# Nanobody design against a DUF2116 zinc-ribbon protein

A surface that mixes aliphatic and aromatic side chains with amides, acids and lysines poses a double problem: a binder must cover the greasy groups without stranding the polar ones away from water. The site considered here is such a surface, on a DUF2116 family Zn-ribbon domain-containing protein from Bacteroidota. Every structure and outcome below is computed, and none rests on a binding measurement.

Target sequence: MDRKCPECGDVIHGREDKIFCSDQCRFQRHNRNKRRSEKTILDINKILRKNRRILQNLNPIGLTAVRREILTRQGFDFNFFTHQYVTQKGNYYYFCYEYGYAYAEKEKINVVTWQEYMNQQLVRYQITIDDPETNRP

Starting nanobody: QVQLVESGGGLVQPGGSLRLSCVDSRSIISDYFNNWYRQAPGKERELVAALLIDGSTKYADSVKGRFTISRDNAKNTVYLQMRDLKPEDTAVYYCNLPSLDDIGNSPWGQGTQVTVSS

Folding the sequences together gives this model.
Amino acid sequence: MDRKCPECGDVIHGREDKIFCSDQCRFQRHNRNKRRSEKTILDINKILRKNRRILQNLNPIGLTAVRREILTRQGFDFNFFTHQYVTQKGNYYYFCYEYGYAYAEKEKINVVTWQEYMNQQLVRYQITIDDPETNRP
Amino acid sequence: QVQLVESGGGLVQPGGSLRLSCVDSRSIISDYFNNWYRQAPGKERELVAALLIDGSTKYADSVKGRFTISRDNAKNTVYLQMRDLKPEDTAVYYCNLPSLDDIGNSPWGQGTQVTVSS
């Protein structure tokens, strides 16, 4: 009974411990599996990058408030953010990398650029987020 | 009760300079975002300059290179140094000192008039 290559389905010739018909098929299987395992990461990153761009464009001065509908109309997804910052009064800001948002009254959303002092809440992760305006040479 | 007081406005010739001041008796200005806005007759209020809590600054394109925002924490005062003033800079100037917890809800003062006229 002929052994079949798991990638292309061709008959395998040679040693009994040979799994793929060729090195090309072995590399293609490896690369396909790697792409499949990373698809979720890439898909979520697309959502996060879109959210980040929307927040960046709404907030050229580093701090603003906008109506929630402006975000919704641009396709902003409130389910996806990278991390949180909690103010001294206990209010939560949700960040898509260096741009963040918070829920406010009357269907408004506060939009903020990451400030260097906020890195105090990231010390245990050994992560530093830079203010995009101060770190551009 | 919020007490924002802008001052330092006046009548100045084109090319002249003015320094505006903003004092908020209720707050330590270093804990707040420090913004200057202006409103010309018949126009919407527009941002002129912002000093973020971390000390970074932003300016409207129309004033970049001519205006400088700063603060003096010892005097609890925010400044807007205006140089090379032009007729289009004529407006009422307002400061606004929001925090992360009151963005968009921070009260406005009465402002200070700047008039640039030959």

Numbering runs sequentially along each chain, without an antibody scheme. Replacements are always in the nanobody, and each variant is compared with the template, the best design so far.

## 1. Asp54 to His

Asp54 in CDR2 packs against target Gln115 and hydrogen-bonds to it through its backbone, but sits near the like charge of target Asp131. With histidine, predicted affinity is lower. No reliable bound arrangement emerges, leaving the cause unclear.

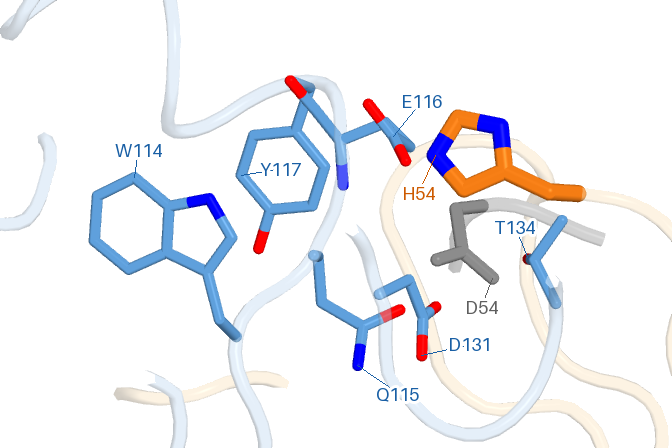
Asp54 to His near target Gln115 and Asp131, with the old side chain gray, the new one orange and target residues blue. Here and below, any dashes link polar atoms that lie close in one sampled model; the text goes by what most predictions agree on, which may be fewer bonds.

## 2. Phe33 to Leu and Leu100 to Arg

Phe33 in CDR1 touches target Leu63 and Gln115. Leu100 in CDR3 nestles among target Tyr85, Thr87, Tyr93, Val112 and Met118. This variant is a poorer predicted binder and cannot be placed with confidence. Burying arginine in a largely hydrophobic pocket is plausibly costly, though the smaller residue 33 may also contribute.

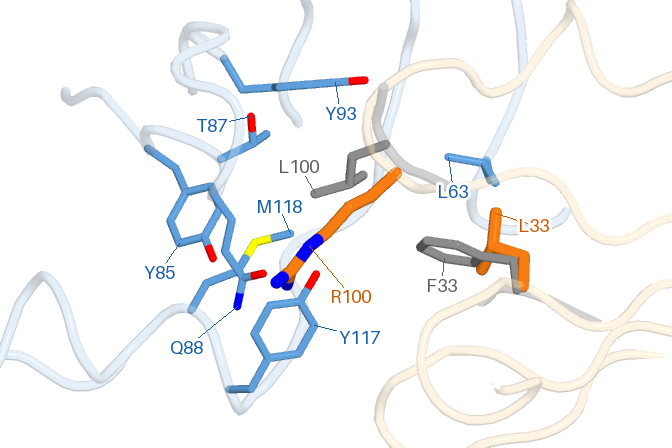
Leu100 to Arg and Phe33 to Leu, laid onto the template's pose, with target Leu63, Tyr85 and Tyr93.

## 3. Ile103 to Val

Ile103 in CDR3 rests on target Leu63 and Asn110. Removing one carbon is expected to help, and this variant becomes the template. Valine keeps both contacts and adds target Thr64 and Ala65, suggesting that it seats more closely on the strand. The gain comes even though binder Ser56 loses its hydrogen bond to target Asp131.

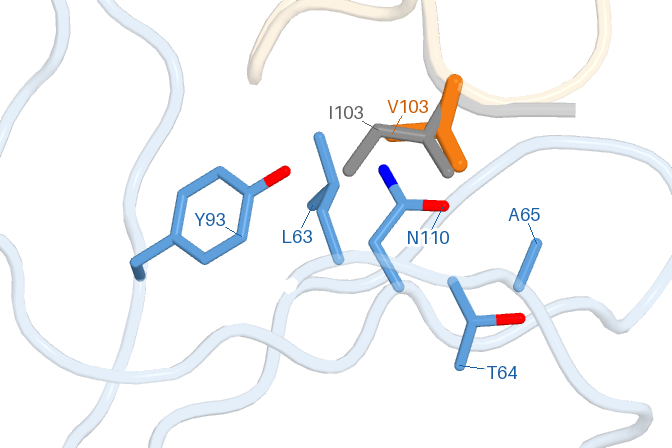
Ile103 to Val beside target Leu63, Thr64, Ala65 and Asn110.

## 4. Gly55 to Ile

Gly55 in CDR2 has no persistent contact with the target. Predicted affinity is much lower with isoleucine. The new side chain finds no steady partner either, while binder Leu52 and Asp54 lose interactions with target Gln115. The loop probably needs a backbone shape that glycine adopts easily and isoleucine resists.

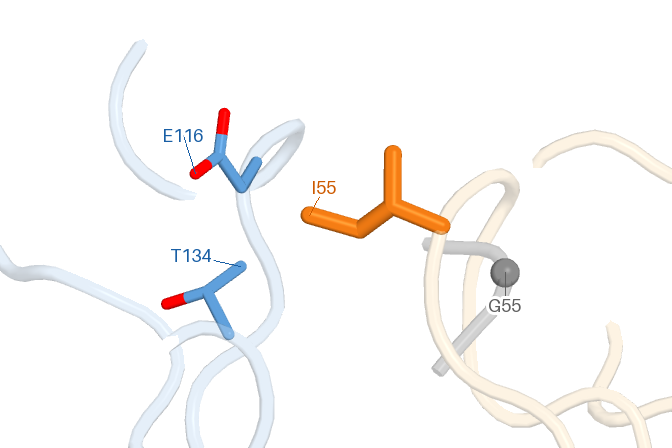
Gly55 to Ile, with target Glu116 and Thr134.

## 5. Asp54 to Ala

The template's Asp54 makes its backbone hydrogen bond to target Gln115 and remains near target Asp131. Alanine is expected to hurt. It preserves that bond, packs on Gln115 and removes the like-charge pairing, so the contacts do not explain the loss. Aspartate may help to stabilize the CDR2 turn.

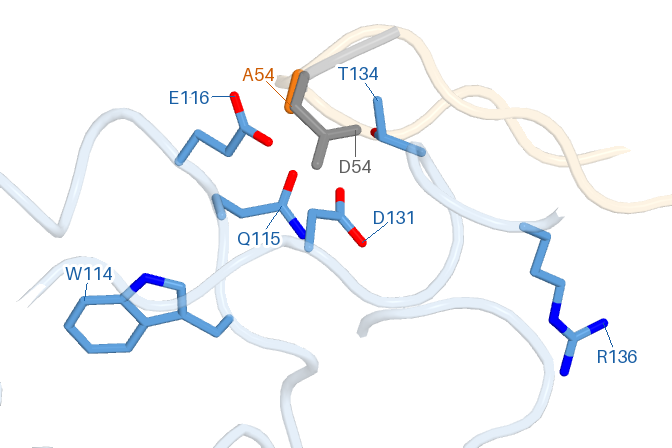
Asp54 to Ala near target Gln115 and Asp131.

## 6. Asp54 to Ile and Ser56 to Asp

Next to Asp54 and its bond to target Gln115, binder Ser56 lies against target Thr134. Replacing both gives a far poorer predicted binder, with no dependable pose. The turn may miss Asp54, and Asp56 may be repelled by target Asp131, but the effects cannot be separated.

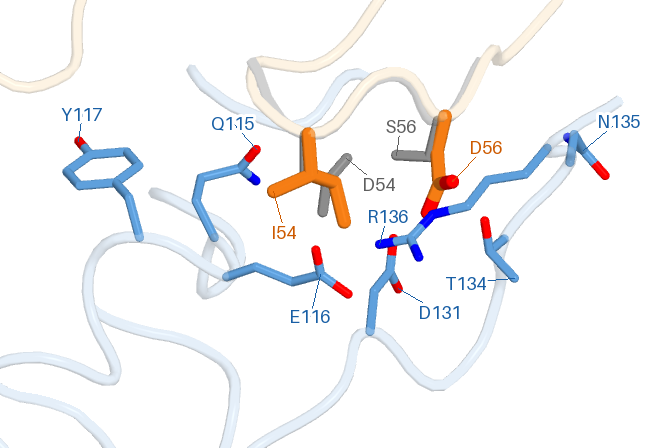
Asp54 to Ile and Ser56 to Asp, laid onto the template's pose, near target Gln115, Asp131 and Thr134.

## 7. Leu52 to Ile and Val103 to Ile

Leu52 in CDR2 touches target Gly62 and Gln115, while Val103 covers target Leu63 through Ala65 and Asn110. Predicted affinity is far lower, and the bound position is uncertain. Restoring Ile103 undoes an earlier gain, but the starting design does dock with that residue, so the shape of Ile52 is the likelier reason the pose is lost.

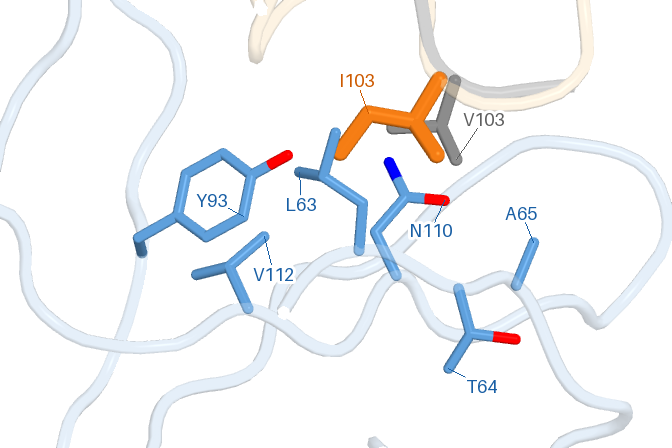
Val103 to Ile beside target Leu63, Thr64, Ala65 and Asn110.

## 8. Ser56 to Asn

In the template, Ser56 packs against target Thr134. Asparagine makes a better predicted binder and is carried forward. It hydrogen-bonds to target Asp131, and binder Asp54 gains a bond to the backbone of target Glu116. The longer neutral amide appears well suited to reaching a carboxylate without adding negative charge.

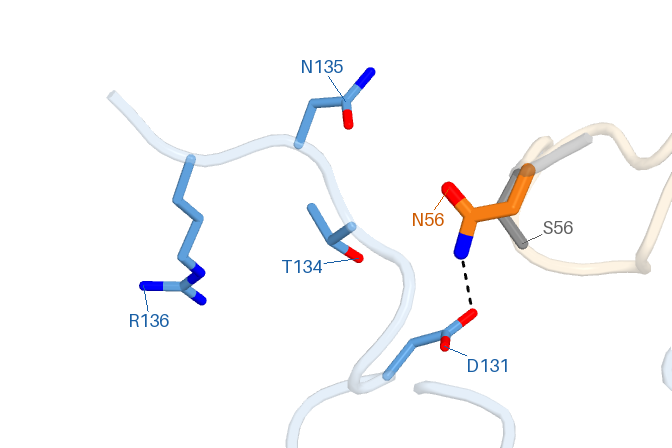
Ser56 to Asn near target Asp131 and Thr134.

## 9. Ile53 to Pro and Gly104 to Glu

Ile53 in CDR2 packs on target Gln115 and Tyr117, with a backbone hydrogen bond to Gln115. Gly104 in CDR3 has no stable partner. Together the replacements raise predicted affinity, and both enter the template. Pro53 keeps the packing without the hydrogen bond, while Glu104 touches target Ala65 and forms a salt bridge with target Lys108. A stiffer loop, the new charge pair or both could be responsible.

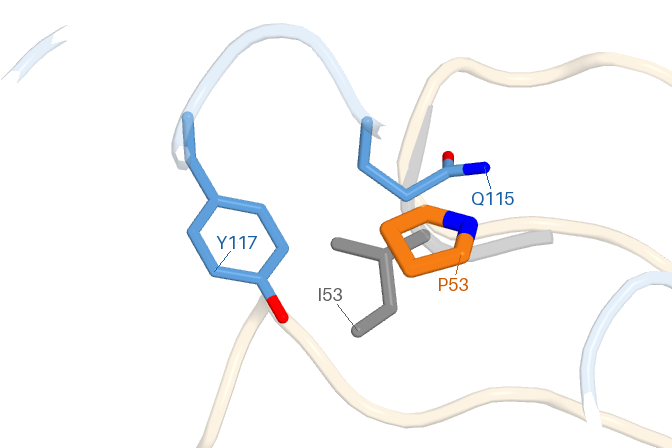
Ile53 to Pro against target Gln115 and Tyr117.

## 10. Val103 to Phe

Val103 sits on target Leu63, Thr64, Ala65 and Asn110. An aromatic ring here is expected to hurt. It touches the same residues, but binder Leu100 loses target Met118 and binder Glu104 shifts its packing away from target Ala65 and Lys108. Extra bulk seems to displace CDR3, consistent with valine's advantage over isoleucine.

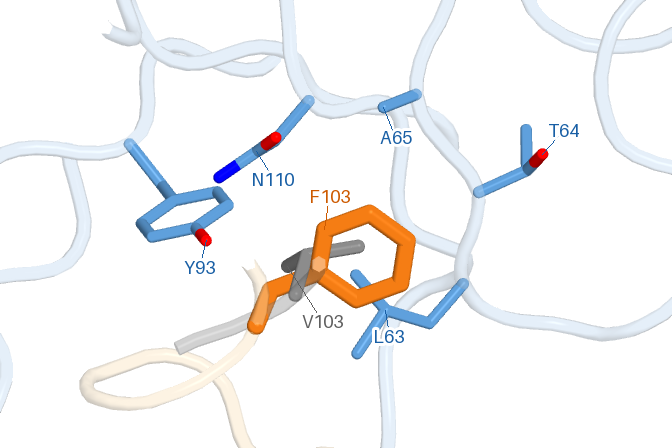
Val103 to Phe beside target Leu63, Thr64, Ala65 and Asn110.

## 11. Asn35 to Ile

Asn35 in CDR1 only grazes target Ile61. The isoleucine variant is a poorer predicted binder. It makes no fuller contact with Ile61, and some packing is lost elsewhere, including binder Leu100 against target Leu63. The effect may be indirect, through the way residue 35 supports the loops.

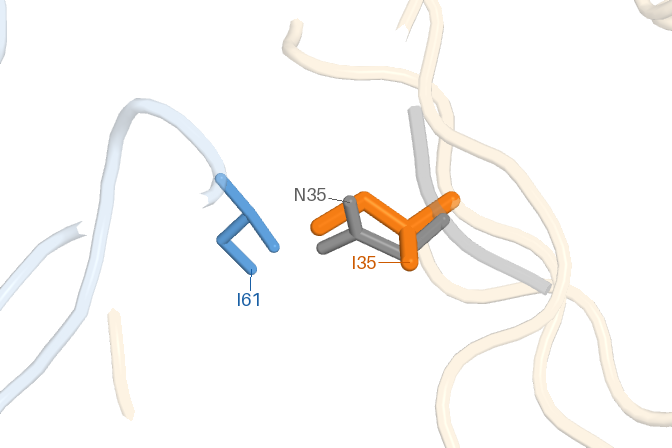
Asn35 to Ile near target Ile61.

## 12. Asp31 to Thr, Leu52 to Thr and Lys58 to Asn

Asp31 in CDR1 brushes target Tyr117, and Leu52 packs on target Gly62 and Gln115. Lys58 in CDR2 forms a salt bridge with target Glu133 but lies near target Arg136. Predicted affinity is higher, so all three replacements are kept. Thr31 packs on Tyr117, Thr52 makes only light contacts, and binder Asn58 and Ala50 meet target Ile61. Shorter side chains may let this face settle closer, although the credit cannot be divided from this variant alone.

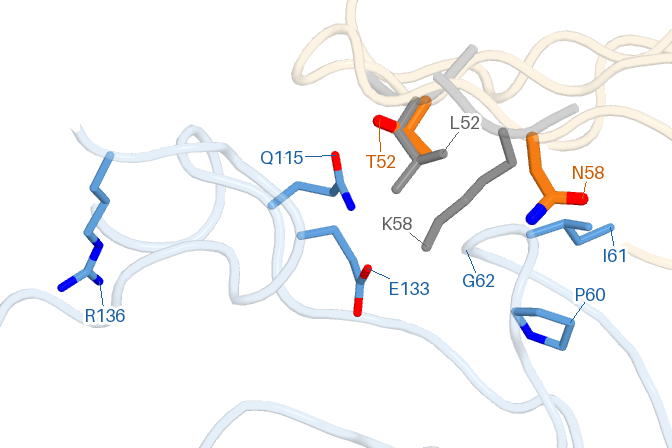
Lys58 to Asn and Leu52 to Thr, with target Ile61, Gln115, Glu133 and Arg136.

## 13. Thr31 to Phe and Leu100 to Phe

Thr31 rests on target Tyr117, and Leu100 occupies the pocket around target Tyr93. The two rings together are expected to hurt badly. Phe31 scarcely reaches Tyr117, while Phe100 keeps the backbone hydrogen bond to Tyr93 but loses target Tyr85 and Thr87. Either ring, or both, may fit poorly.

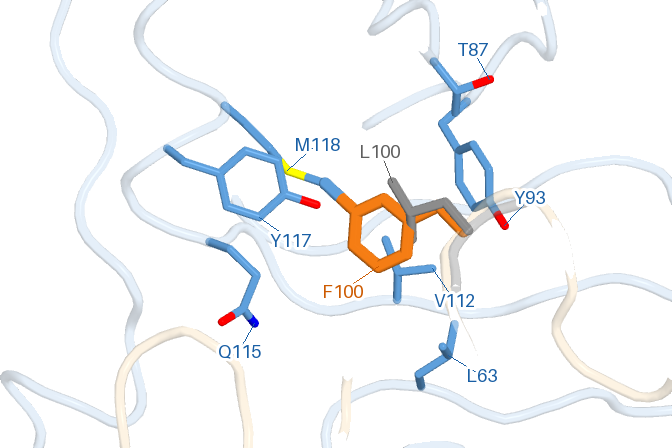
Leu100 to Phe among target Leu63, Thr87, Tyr93, Val112 and Met118.

## 14. Thr52 to Leu

Thr52 lightly touches target Ile61, Gly62 and Gln115. Returning to leucine lowers predicted affinity, which supports a contribution from threonine in variant 12. Leucine packs on Gly62 and Gln115 again, but binder Asn56 loses a hydrogen bond to target Thr134. A smaller residue here may let the rest of CDR2 sit better.

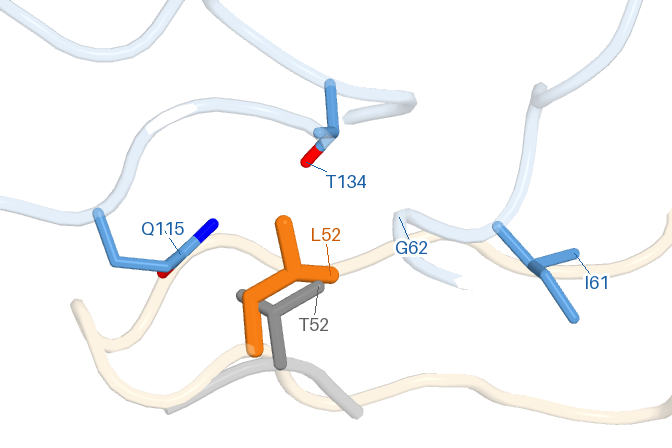
Thr52 to Leu, with target Gly62, Gln115 and Thr134.

## 15. Asp101 to Asn

Asp101 in CDR3 hydrogen-bonds to target Thr87 and Asn91 and packs on Thr87 and Lys89. The amide version is a poorer predicted binder. Both hydrogen bonds survive, though packing on Thr87 is lost. The carboxylate probably accepts those bonds more strongly and may benefit from the positive charge of Lys89.

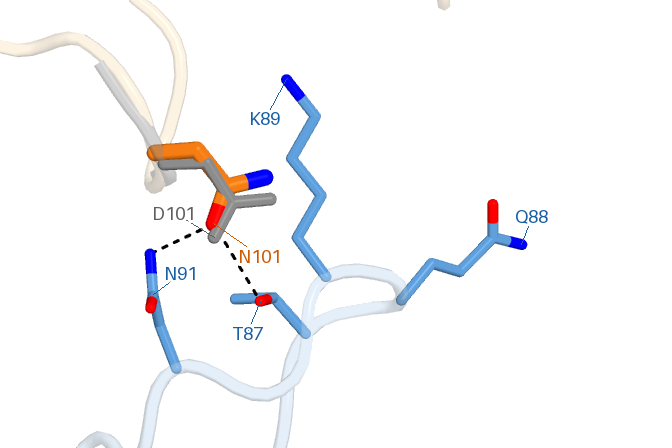
Asp101 to Asn among target Thr87, Lys89 and Asn91.

## 16. Pro98 to Phe

Pro98 in CDR3 packs on target Leu63. With phenylalanine, predicted affinity is lower. The Leu63 contact remains, but binder Leu100 loses target Val112 and binder Val103 loses target Thr64. Proline's compact, rigid ring likely helps to position the rest of the loop.

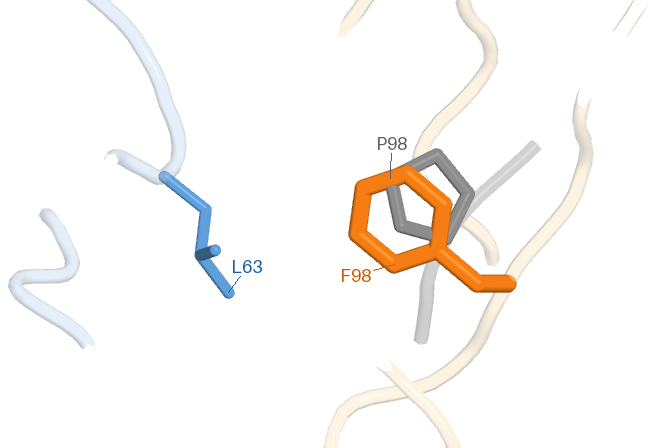
Pro98 to Phe against target Leu63.

## 17. Pro53 to Asp

Pro53 lies against target Gln115 and Tyr117. Aspartate is expected to hurt severely. It loses Tyr117 and hardly reaches Gln115, and binder Asn56 no longer bonds to target Thr134. Since isoleucine and proline both pack here, the spot appears to prefer a nonpolar side chain.

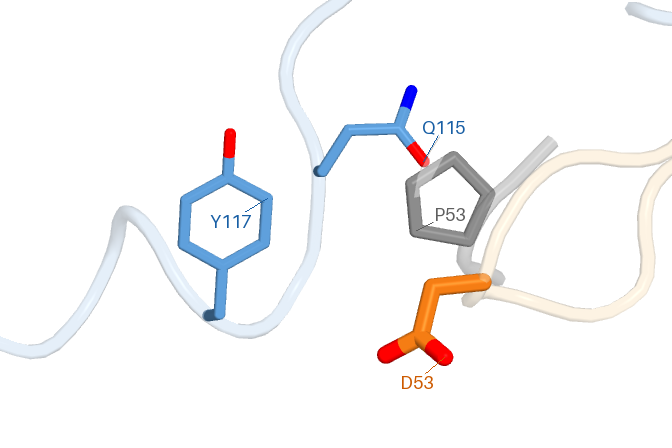
Pro53 to Asp near target Gln115 and Tyr117.

## The resulting design

Variant 12 is the best overall, a far better predicted binder than the start, with a confidently modelled interface. It carries Thr31, Thr52, Pro53, Asn56, Asn58, Val103 and Glu104.

Final nanobody: QVQLVESGGGLVQPGGSLRLSCVDSRSIISTYFNNWYRQAPGKERELVAALTPDGNTNYADSVKGRFTISRDNAKNTVYLQMRDLKPEDTAVYYCNLPSLDDVENSPWGQGTQVTVSS

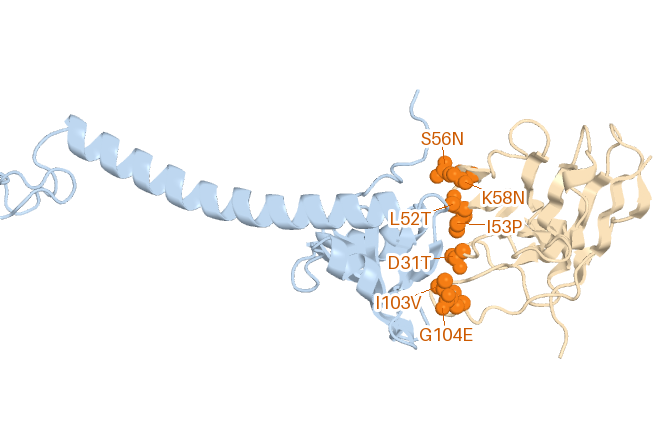
The whole final complex, with the target pale blue, the binder pale orange and side chains that differ from the start as orange spheres.

## What the target wants

In CDR3, the predictions favor compact hydrophobic residues: Leu100 in the pocket around target Tyr93, with Pro98 and Val103 on target Leu63. Beside them, they favor the charged Asp101 against target Thr87 and Asn91. Binder Glu104 pairs with target Lys108, though its benefit is never tested alone. The same caution applies to binder Phe33 on target Leu63 and Gln115, Thr31 on Tyr117, and Asn58 on Ile61.

In CDR2, they favor a small Thr52, a nonpolar residue 53 against target Tyr117, an intact Asp54 and Gly55 turn by target Gln115, and a neutral amide at 56 for target Asp131.

They argue against aromatic bulk at binder positions 98 and 103, isoleucine at 35 or 55, and an acid at 53. Arginine and phenylalanine at 100 also look unpromising, though each appears only in a pair. Removing Asp54 to relieve its apparent charge repulsion lowers predicted affinity in every variant that tries it.